Scientist: The starting design is an antibody Fv against a TusA-related sulfurtransferase from Clostridium gasigenes.

Target: MILIDGRGLSCPQPVVLTKKGLVEDKKGIDILVDCNTAKQNIIRYCEGVGYKVTIESKDEDILLKIRK

Starting design: VH: QVQLVQSGAEVKKPGASVKVSCKASGYTFTSLSISWVRQAPGQGIEWMGWIQPFGGITNYAQKVQGRVTMTTDRSTSTAYMDLRSLRSDDTAVYYCARHDYRKSESGSGSYGMGVWGQGTTVTVSS VL: DVVMTQSPLSLPVTLGQPASISCRSSQSLVDDMGNTRLNWFQQRPGQSPRRLIYKASNRDSGVPDRFSGSGSGTDFTLKISRVEAEDVGFYYCMQTLQTPYTFGGGTKVEIK

Predicted structure:
């Protein structure tokens, strides 16, 4: 799966990167975020277009694993 | 092993431009953002900006906004920092540094800049 | 911008003795997830910076346990419990709460 660094980005850039990543790999992507707003926005977008999002938190960051 | 290897030292005159390269190896280049920082002789470290290679998204420090362009080339796994309209106070060692992420345990999570290039000395003098 | 202030600027220390470096930020470095976005770096003479501490108190991999970080909010400390000759160099704190990422002015550690 493609891993994308979405940390340090202001709205709406994390969602824009998510959309671009899903164009490149329709089966899914992994994306890193560093704030709750980015997390919630990505989840809302992905579930709205038919993806499931698994959240994995480790130490400093949130990994969103996005799968069909 | 993860490495960032930078281009060699440069000597420039005021008003010129410099483009420093940073070739990455040992990881998937497009996955993690790269920051550029500089350190003037005998002084501290100044962050210049970063680029997210997958999307090409940049964020530049205000002090260099308008004079800096950061780009990447996926095919060569290389990041570039182009600084224009050079002044004598741009004399510094320029570093690229990768923002870190570790998926495995016991390990460290990372809030950026865990892997550094060797530095590129840029001297601006008449 | 978040201003990072380090003290002292120069820290002469006797081998085997402790060293303590202070860093203060102009605003809290705690993010909306409760993480403290403060890092410590070491720069030995002629070398690139090396990260020692992340999240204010966590040692990076391979960093000797004589290095420790503490503090929260706006006040942070890096301690070296017993200074060794290889610890000579500059030490910097850095915040990654928001761009521009900013560094403290640095502290030179040297053996007296």
């Amino acid at each position: 799966m493609i891993l994308i660094d979405g940390r340090g980005l202001s709205c709406p850039q994390p969602v824009v990167l998510t959309k671009k990543g899903l164009v490149e790999d329709k089966k899914g992507i992994d994306i890193l975020v560093d704030c709750n707003t980015a997390k919630q926005n990505i989840i809302r977008y992905c579930e709205g277009v038919g993806y499931k999002v698994t959240i994995e938190s480790k130490d400093e960051d949130i990994l969103l694993k996005i799968r069909k | 092993q993860v490495q960032l290897v930078q281009s060699g030292a440069e000597v420039k005159k005021p008003g010129a431009s410099v483009k420093v390269s940073c070739k990455a190896s040992g990881y998937t280049f497009t996955s993690l953002s790269i920051s550029w920082v500089r350190q003037a002789p005998g002084q501290g470290i100044e962050w210049m900006g970063w680029i997210q290679p997958f999307g090409g998204i940049t964020n530049y420090a205000q002090k260099v906004q308008g004079r800096v362009t950061m780009t990447t080339d996926r095919s060569t796994s290389t990041a570039y920092m182009d600084l224009r309209s050079l002044r004598s106070d741009d004399t510094a060692v320029y570093y690229c540094a990768r923002h870190d992420y570790r998926k495995s345990e016991s390990g460290s999570g990372s809030y950026g800049m865990g892997v550094w290039g060797q530095g590129t000395t840029v001297t601006v003098s008449s | 911008d978040v201003v990072m202030t380090q003290s002292p600027l120069s820290l002469p220390v006797t081998l085997g003795q402790p060293a303590s470096i202070s860093c203060r930020s102009s605003q809290s470095l705690v993010d909306d997830m409760g993480n403290t976005r403060l890092n410590w770096f070491q720069q030995r003479p002629g070398q690139s910076p090396r990260r020692l501490i992340y999240k204010a108190s966590n040692r990076d991999s391979g960093v000797p346990d004589r290095f420790s970080g503490s503090g929260s909010g706006t006040d942070f400390t890096l301690k070296i419990s017993r200074v060794e000759a290889e610890d000579v160099g500059f030490y910097y704190c850095m915040q990654t709460l928001q761009t521009p990422y900013t560094f403290g002015g640095g502290t030179k550690v040297e053996i007296k």

How does it sit?

Colleague: The structures and outcomes here are all model predictions, untested by experiment. Numbering runs sequentially along each chain; binder residues are marked heavy or light, and unmarked ones are the target's. Heavy CDR1 lies along the strand carrying Leu3 and Asp5. Heavy Trp50, Phe54 and Ile57 cover a patch including Ile4, Leu9 and Leu17, while heavy Arg74 pairs with Glu24. Heavy CDR3 reaches Leu3, Arg7 and Glu60, and the light chain meets the loops around Asp34 and Glu60.

Scientist: Take heavy Phe54→Leu + light Tyr101→Ala. The phenylalanine rests against Ile4, Lys20, Gly21 and Glu24; the tyrosine grazes Gly8. Does binding drop?

Colleague: Yes, it is predicted to drop. Leucine reaches Leu17 but leaves Gly21, alanine makes no steady contact, and heavy Ser33 loses its backbone bond to Asp5. A flat ring may fit better over the helix glycine, though either swap could be responsible.

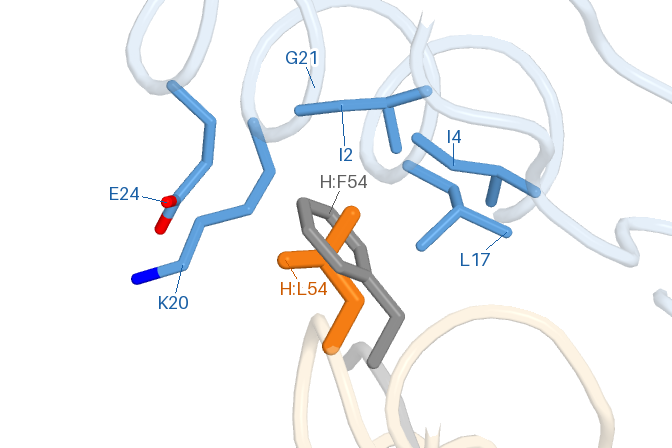
Heavy Phe54→Leu near Ile4, Leu17 and Gly21, with the old side chain gray, the new one orange and target residues blue. Only one of the repeated predictions is pictured each time, with dashes for its possible hydrogen bonds; the description keeps to bonds found in a majority of the models.

Scientist: In heavy Ser33→Thr + heavy Gly55→Ala, the serine bonds to Asp5 through its backbone, and the glycine skims Leu17 and Lys20. Keep or toss?

Colleague: Keep; predicted binding improves, so this becomes the template, the best design so far. Threonine retains the backbone bond and adds a side-chain hydrogen bond to Asp5, while alanine still only skims. Threonine's branching may hold its hydroxyl in place, but the swaps aren't separated.

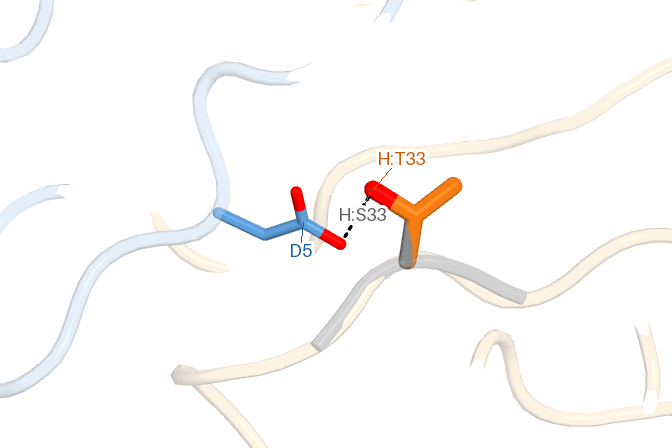
Heavy Ser33→Thr beside Asp5.

Scientist: I'm curious about heavy Thr33→Lys + heavy Ser110→Glu. The threonine holds Asp5, and the serine touches Glu60. Is the target bound more firmly than by the template?

Colleague: No, less firmly, in the prediction. Lysine forms a salt bridge with Asp5 and bonds to Arg7's backbone, but glutamate finds no steady partner. The acidic loop may repel it, or lysine may be too long here.

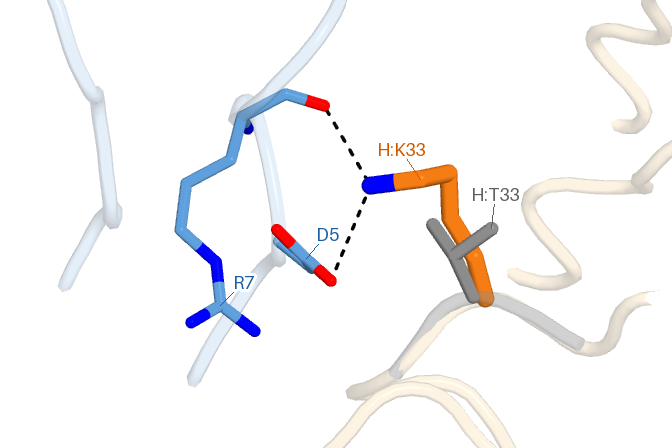
Heavy Thr33→Lys with Asp5 and Arg7.

Scientist: Heavy Ser31 touches Leu3, bonds to its backbone and pairs backbones with Asp5. Does heavy Ser31→Arg reduce affinity?

Colleague: Yes, computed affinity seems to decrease. Arginine keeps the packing and the backbone pairing but loses the bond to Leu3. A short hydroxyl side chain probably suits this strand edge.

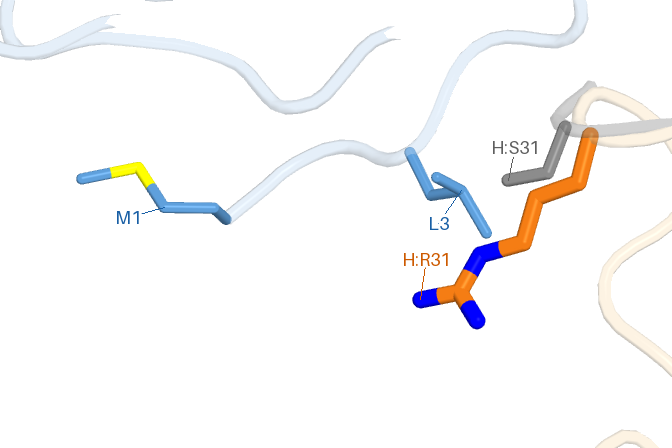
Heavy Ser31→Arg near Met1 and Leu3.

Scientist: Consider heavy Leu32→Phe + heavy Ile57→Arg + heavy Tyr101→Leu + heavy Ser110→Ile. The originals touch, respectively, Asp5; Leu9 and Gln13; the target's Leu3 and Leu32; and Glu60. How does this mutant stack up?

Colleague: Far behind the template in predicted binding. Phenylalanine and isoleucine make only glancing contacts, and arginine trades nonpolar packing for a hydrogen bond to Gln13. The new leucine keeps the tyrosine's partners. Looser packing is a plausible cause, with no single swap to blame.

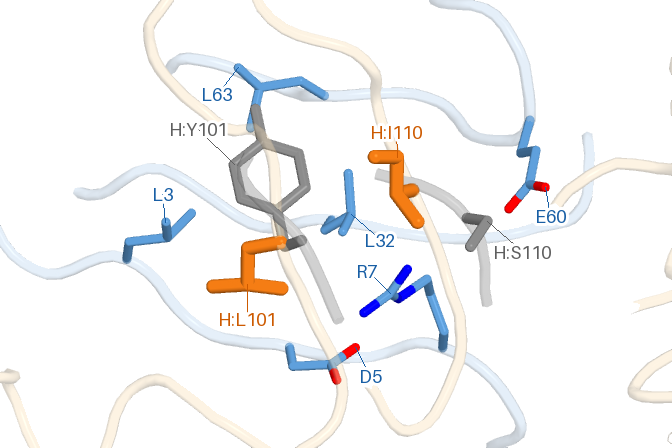
Heavy Tyr101→Leu + heavy Ser110→Ile near the target's Leu3, Arg7, Leu32 and Glu60.

Scientist: Judge heavy Phe54→Tyr + light Met33→His. The ring lies on Ile4 and the helix from Leu17 to Glu24; the methionine touches Asp34 and Ile62. Does binding fall?

Colleague: Yes, modelled binding falls. Tyrosine bonds to Glu24 and reaches Ile2 but gives up Lys20, and histidine keeps only Ile62. Both sites may prefer nonpolar side chains, although the paired swaps leave that open.

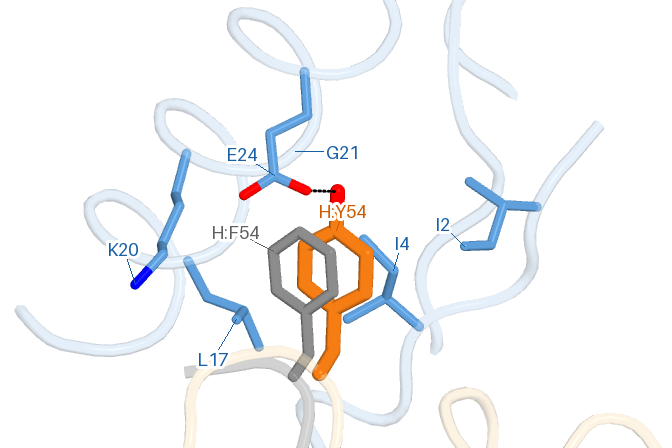
Heavy Phe54→Tyr among Ile2, Ile4, Lys20 and Glu24.

Scientist: Light Asp32 leans on Cys35. Light Asp32→Gly: keep or toss?

Colleague: Either; expected binding is about the same, so the template stands. Glycine just brushes Asn36, and other contacts come and go, with light Met33 picking up Cys35. That may compensate for the missing side chain.

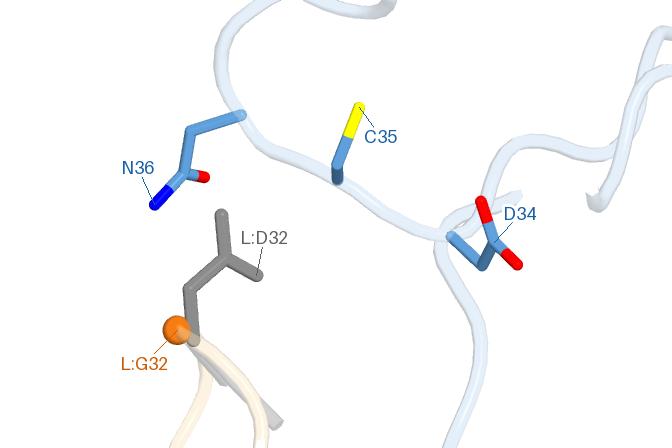
Light Asp32→Gly near Cys35 and Asn36.

Scientist: Light Asn35 touches Glu60 and bonds to the backbones of Asp59 and Glu60. Does light Asn35→Met hold the target more firmly?

Colleague: No, about as firmly in the model, and it isn't adopted. Methionine rests on Asp59 without those bonds. Perhaps they offer little advantage over bonds to water.

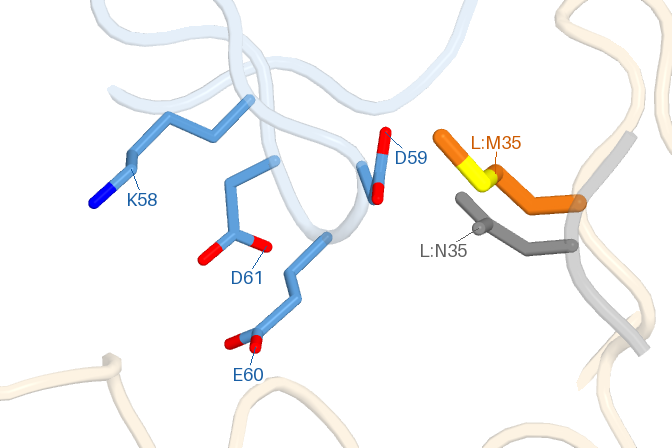
Light Asn35→Met beside Asp59 and Glu60.

Scientist: With heavy Leu32→Asp + heavy Gly109→Arg, the leucine sits against Asp5 and the glycine hardly touches Asp61. Is affinity reduced?

Colleague: Yes, predicted affinity decreases sharply. Arginine gains a salt bridge to Asp61 and a backbone bond to Glu60, but the new aspartate puts negative charge beside Asp5, and heavy Ser31 loses its bond to Leu3. I suspect repulsion, though replacing a flexible glycine could also cost something.

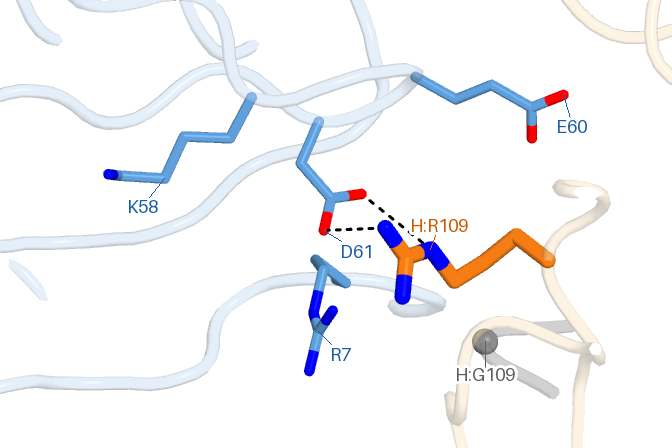
Heavy Gly109→Arg near Glu60 and Asp61, with the old binder overlaid on the new pose.

Scientist: Heavy Tyr111 lies against Arg7. How does heavy Tyr111→Arg compare with the template?

Colleague: Ahead of it in predicted binding, and it becomes the template. Arginine forms salt bridges with Asp59 and Glu60, although light Lys55 loses its own to Asp59. A long, positive side chain likely complements this acidic loop.

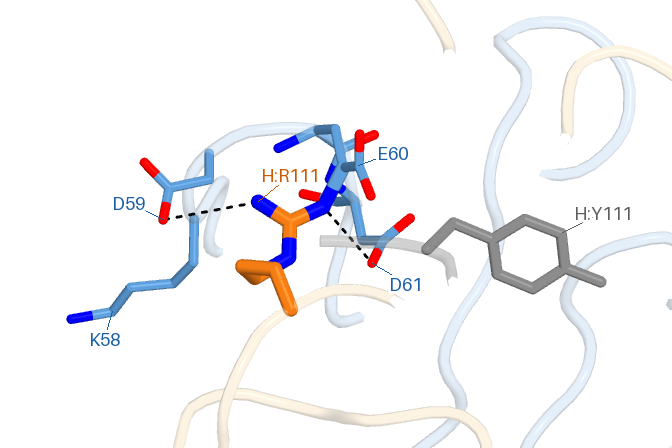
Heavy Tyr111→Arg near Asp59 and Glu60, with the old binder superimposed on the new pose.

Scientist: Judge heavy Thr30→Leu, where the threonine only grazes Leu3. Does binding drop?

Colleague: No, it is predicted to hold steady, and the threonine stays. Leucine reaches Ile2, but that contact may be too peripheral to matter.

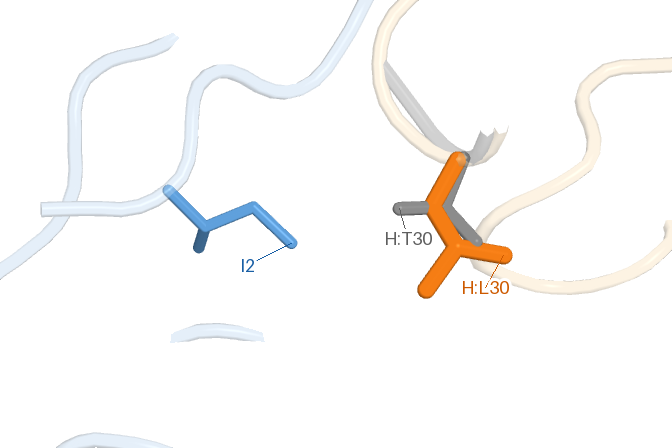
Heavy Thr30→Leu beside Ile2.

Scientist: Try heavy Ser31→Trp + heavy Leu32→Tyr + light Asp32→Met + light Lys55→Tyr. The heavy pair holds Leu3 and Asp5, the aspartate meets Cys35 and Asn36, and the lysine touches Glu60. Keep or toss?

Colleague: Toss; predicted binding is far worse. The model cannot place this mutant reliably, so its contacts are unknown. Two bulky rings might crowd the strand edge, but that is conjecture.

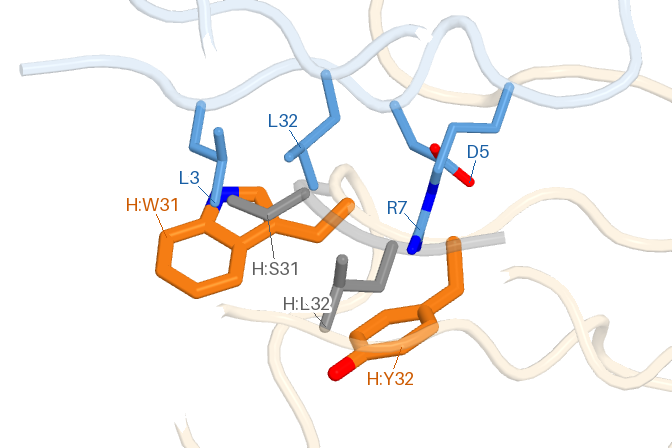
Heavy Ser31→Trp + heavy Leu32→Tyr near Leu3, Asp5 and Arg7.

Scientist: Heavy Asp100 bonds to Arg7 through its backbone. I wonder whether heavy Asp100→Leu gives a firmer hold.

Colleague: No, the modelled hold is about equal, so the template is unchanged. Leucine makes the same backbone bond, which probably explains why the side chain matters little.

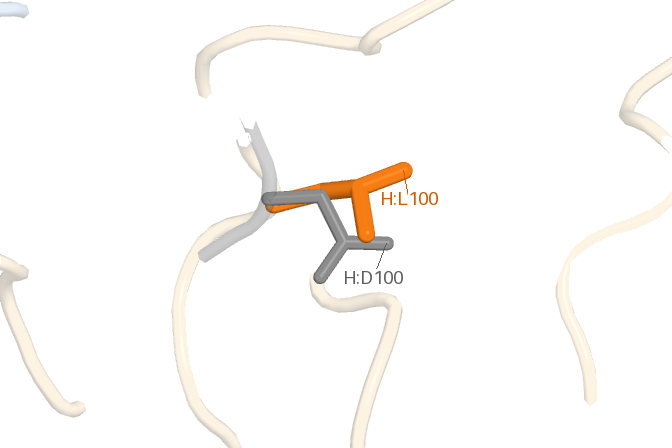
Heavy Asp100→Leu, with no target residue near enough to draw.

Scientist: Consider heavy Tyr101→Phe + heavy Arg102→Lys + light Met33→Leu + light Lys55→Asn. The tyrosine touches the target's Leu3 and Leu32, and the arginine pairs with Asp59. The methionine covers Asp34, Cys35 and Ile62, and the lysine touches Glu60. Does affinity decline?

Colleague: No, computed affinity seems to increase, and all four enter the template. Phenylalanine, leucine and asparagine keep their predecessors' partners, while the new lysine has no steady contact. Heavy Arg111 now also packs against Arg7 and Asp34. The contacts don't clearly explain the gain; a better nonpolar fit is one possibility.

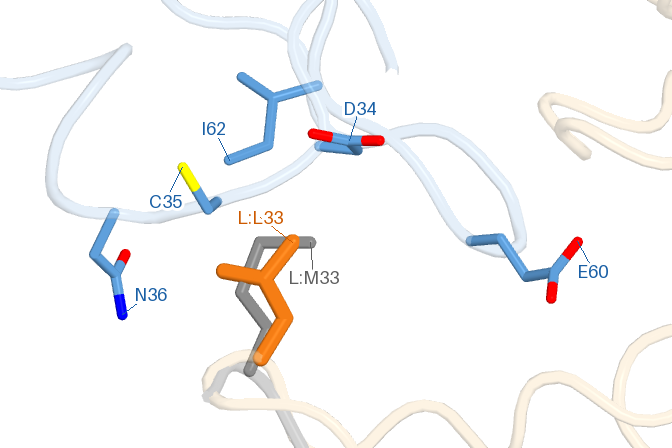
Light Met33→Leu among Asp34, Cys35 and Ile62.

Scientist: Light Asp31 scarcely touches Asp34. Where does light Asp31→Arg stand against the template?

Colleague: Behind it in predicted binding. Arginine makes a salt bridge and a hydrogen bond with Asp34, but light Asp32 loses Cys35 and Asn36, and light Leu33 leaves Asp34. The new pairing seems to unsettle its neighbors.

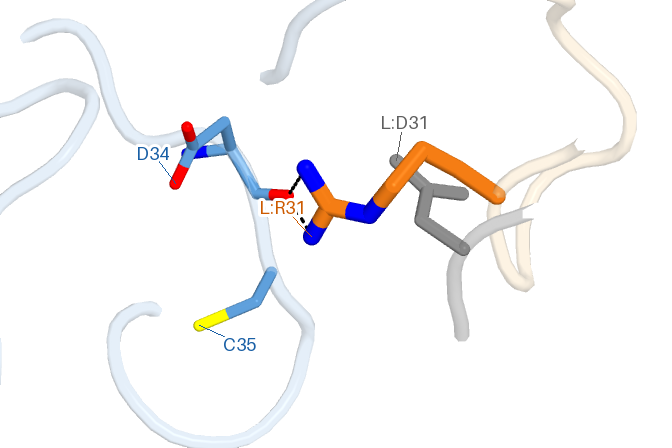
Light Asp31→Arg beside Asp34 and Cys35.

Scientist: Judge heavy Leu32→Arg on its own, replacing the leucine against Asp5. Does binding weaken?

Colleague: Yes, the model has it weakening. Despite the opposite charge, arginine only brushes Asp5, along with Leu3 and Arg7, and heavy Ser31 loses both strand hydrogen bonds. Leucine's shape may be what seats this loop, which also fits the mutants with phenylalanine, aspartate or tyrosine here.

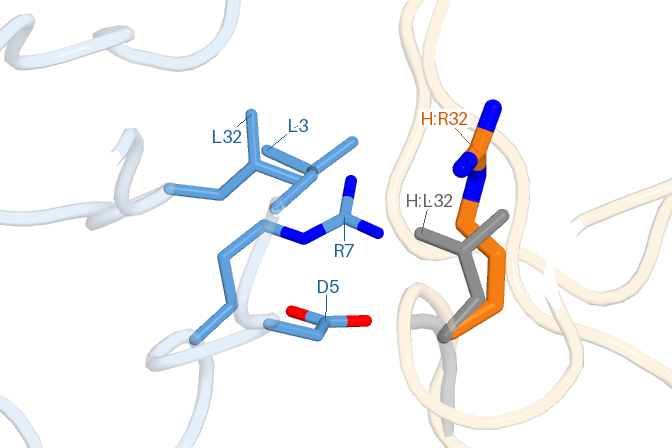
Heavy Leu32→Arg near Leu3, Asp5 and Arg7.

Scientist: Take heavy Thr33→Ala + heavy Asp100→Asn + light Asp32→Asn + light Leu33→Asp. The heavy residues bond to Asp5 and Arg7 respectively. The light aspartate meets Cys35 and Asn36, and the leucine covers Asp34, Cys35 and Ile62. Keep or toss?

Colleague: Toss; expected binding worsens. Both heavy backbone bonds survive, but alanine lacks the hydroxyl for Asp5. Light Asn32 makes no steady contact, and light Asp33 abandons the leucine's partners to bond with Asn36. Since heavy 100 and light 32 tolerate other swaps, the lost hydroxyl and nonpolar packing are the likelier causes.

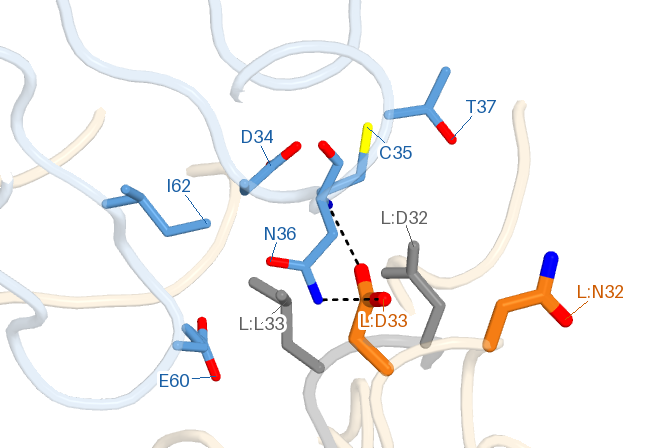
Light Leu33→Asp + light Asp32→Asn near Cys35, Asn36 and Ile62.

Scientist: Which design comes out best overall?

Colleague: The template carrying heavy Ser33→Thr + heavy Gly55→Ala + heavy Tyr101→Phe + heavy Arg102→Lys + heavy Tyr111→Arg + light Met33→Leu + light Lys55→Asn. It is predicted to bind far better than the start, with a confidently modelled interface.

Final design: VH: QVQLVQSGAEVKKPGASVKVSCKASGYTFTSLTISWVRQAPGQGIEWMGWIQPFAGITNYAQKVQGRVTMTTDRSTSTAYMDLRSLRSDDTAVYYCARHDFKKSESGSGSRGMGVWGQGTTVTVSS VL: DVVMTQSPLSLPVTLGQPASISCRSSQSLVDDLGNTRLNWFQQRPGQSPRRLIYNASNRDSGVPDRFSGSGSGTDFTLKISRVEAEDVGFYYCMQTLQTPYTFGGGTKVEIK

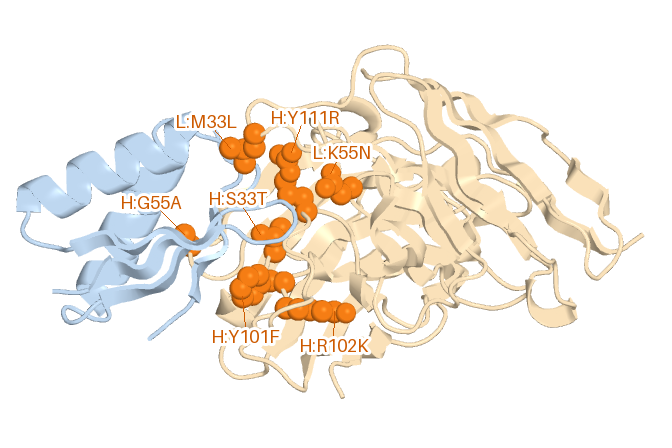
The whole final complex, with the target pale blue, the binder pale orange and side chains that differ from the start as orange spheres.

Scientist: So what does this target want from a binder?

Colleague: The predictions favor a close fit along the Leu3–Asp5 strand: small hydroxyl side chains at heavy 31 and 33, with leucine between them. They favor nonpolar cover elsewhere, with heavy Phe54 over Ile4 and the helix, heavy Trp50 and Ile57 on Leu9, heavy Phe101 on the target's Leu3 and Leu32, and light Leu33 on Cys35 and Ile62. Several of these preferences rest on combined swaps or contacts alone.

Arginine at heavy 111 is the one gain traced to a single swap. It lies among the target's acidic loops, pairing with Asp34 in the final model, while light Arg37 takes Glu60 and Asp61. Heavy 30, heavy 100, light 32 and light 35 each tolerate a substitution.

The predictions argue against bulk or charge at heavy 31 to 33, acids facing the target's acids, polar replacements on the nonpolar patches, and salt bridges that come at the expense of neighboring contacts.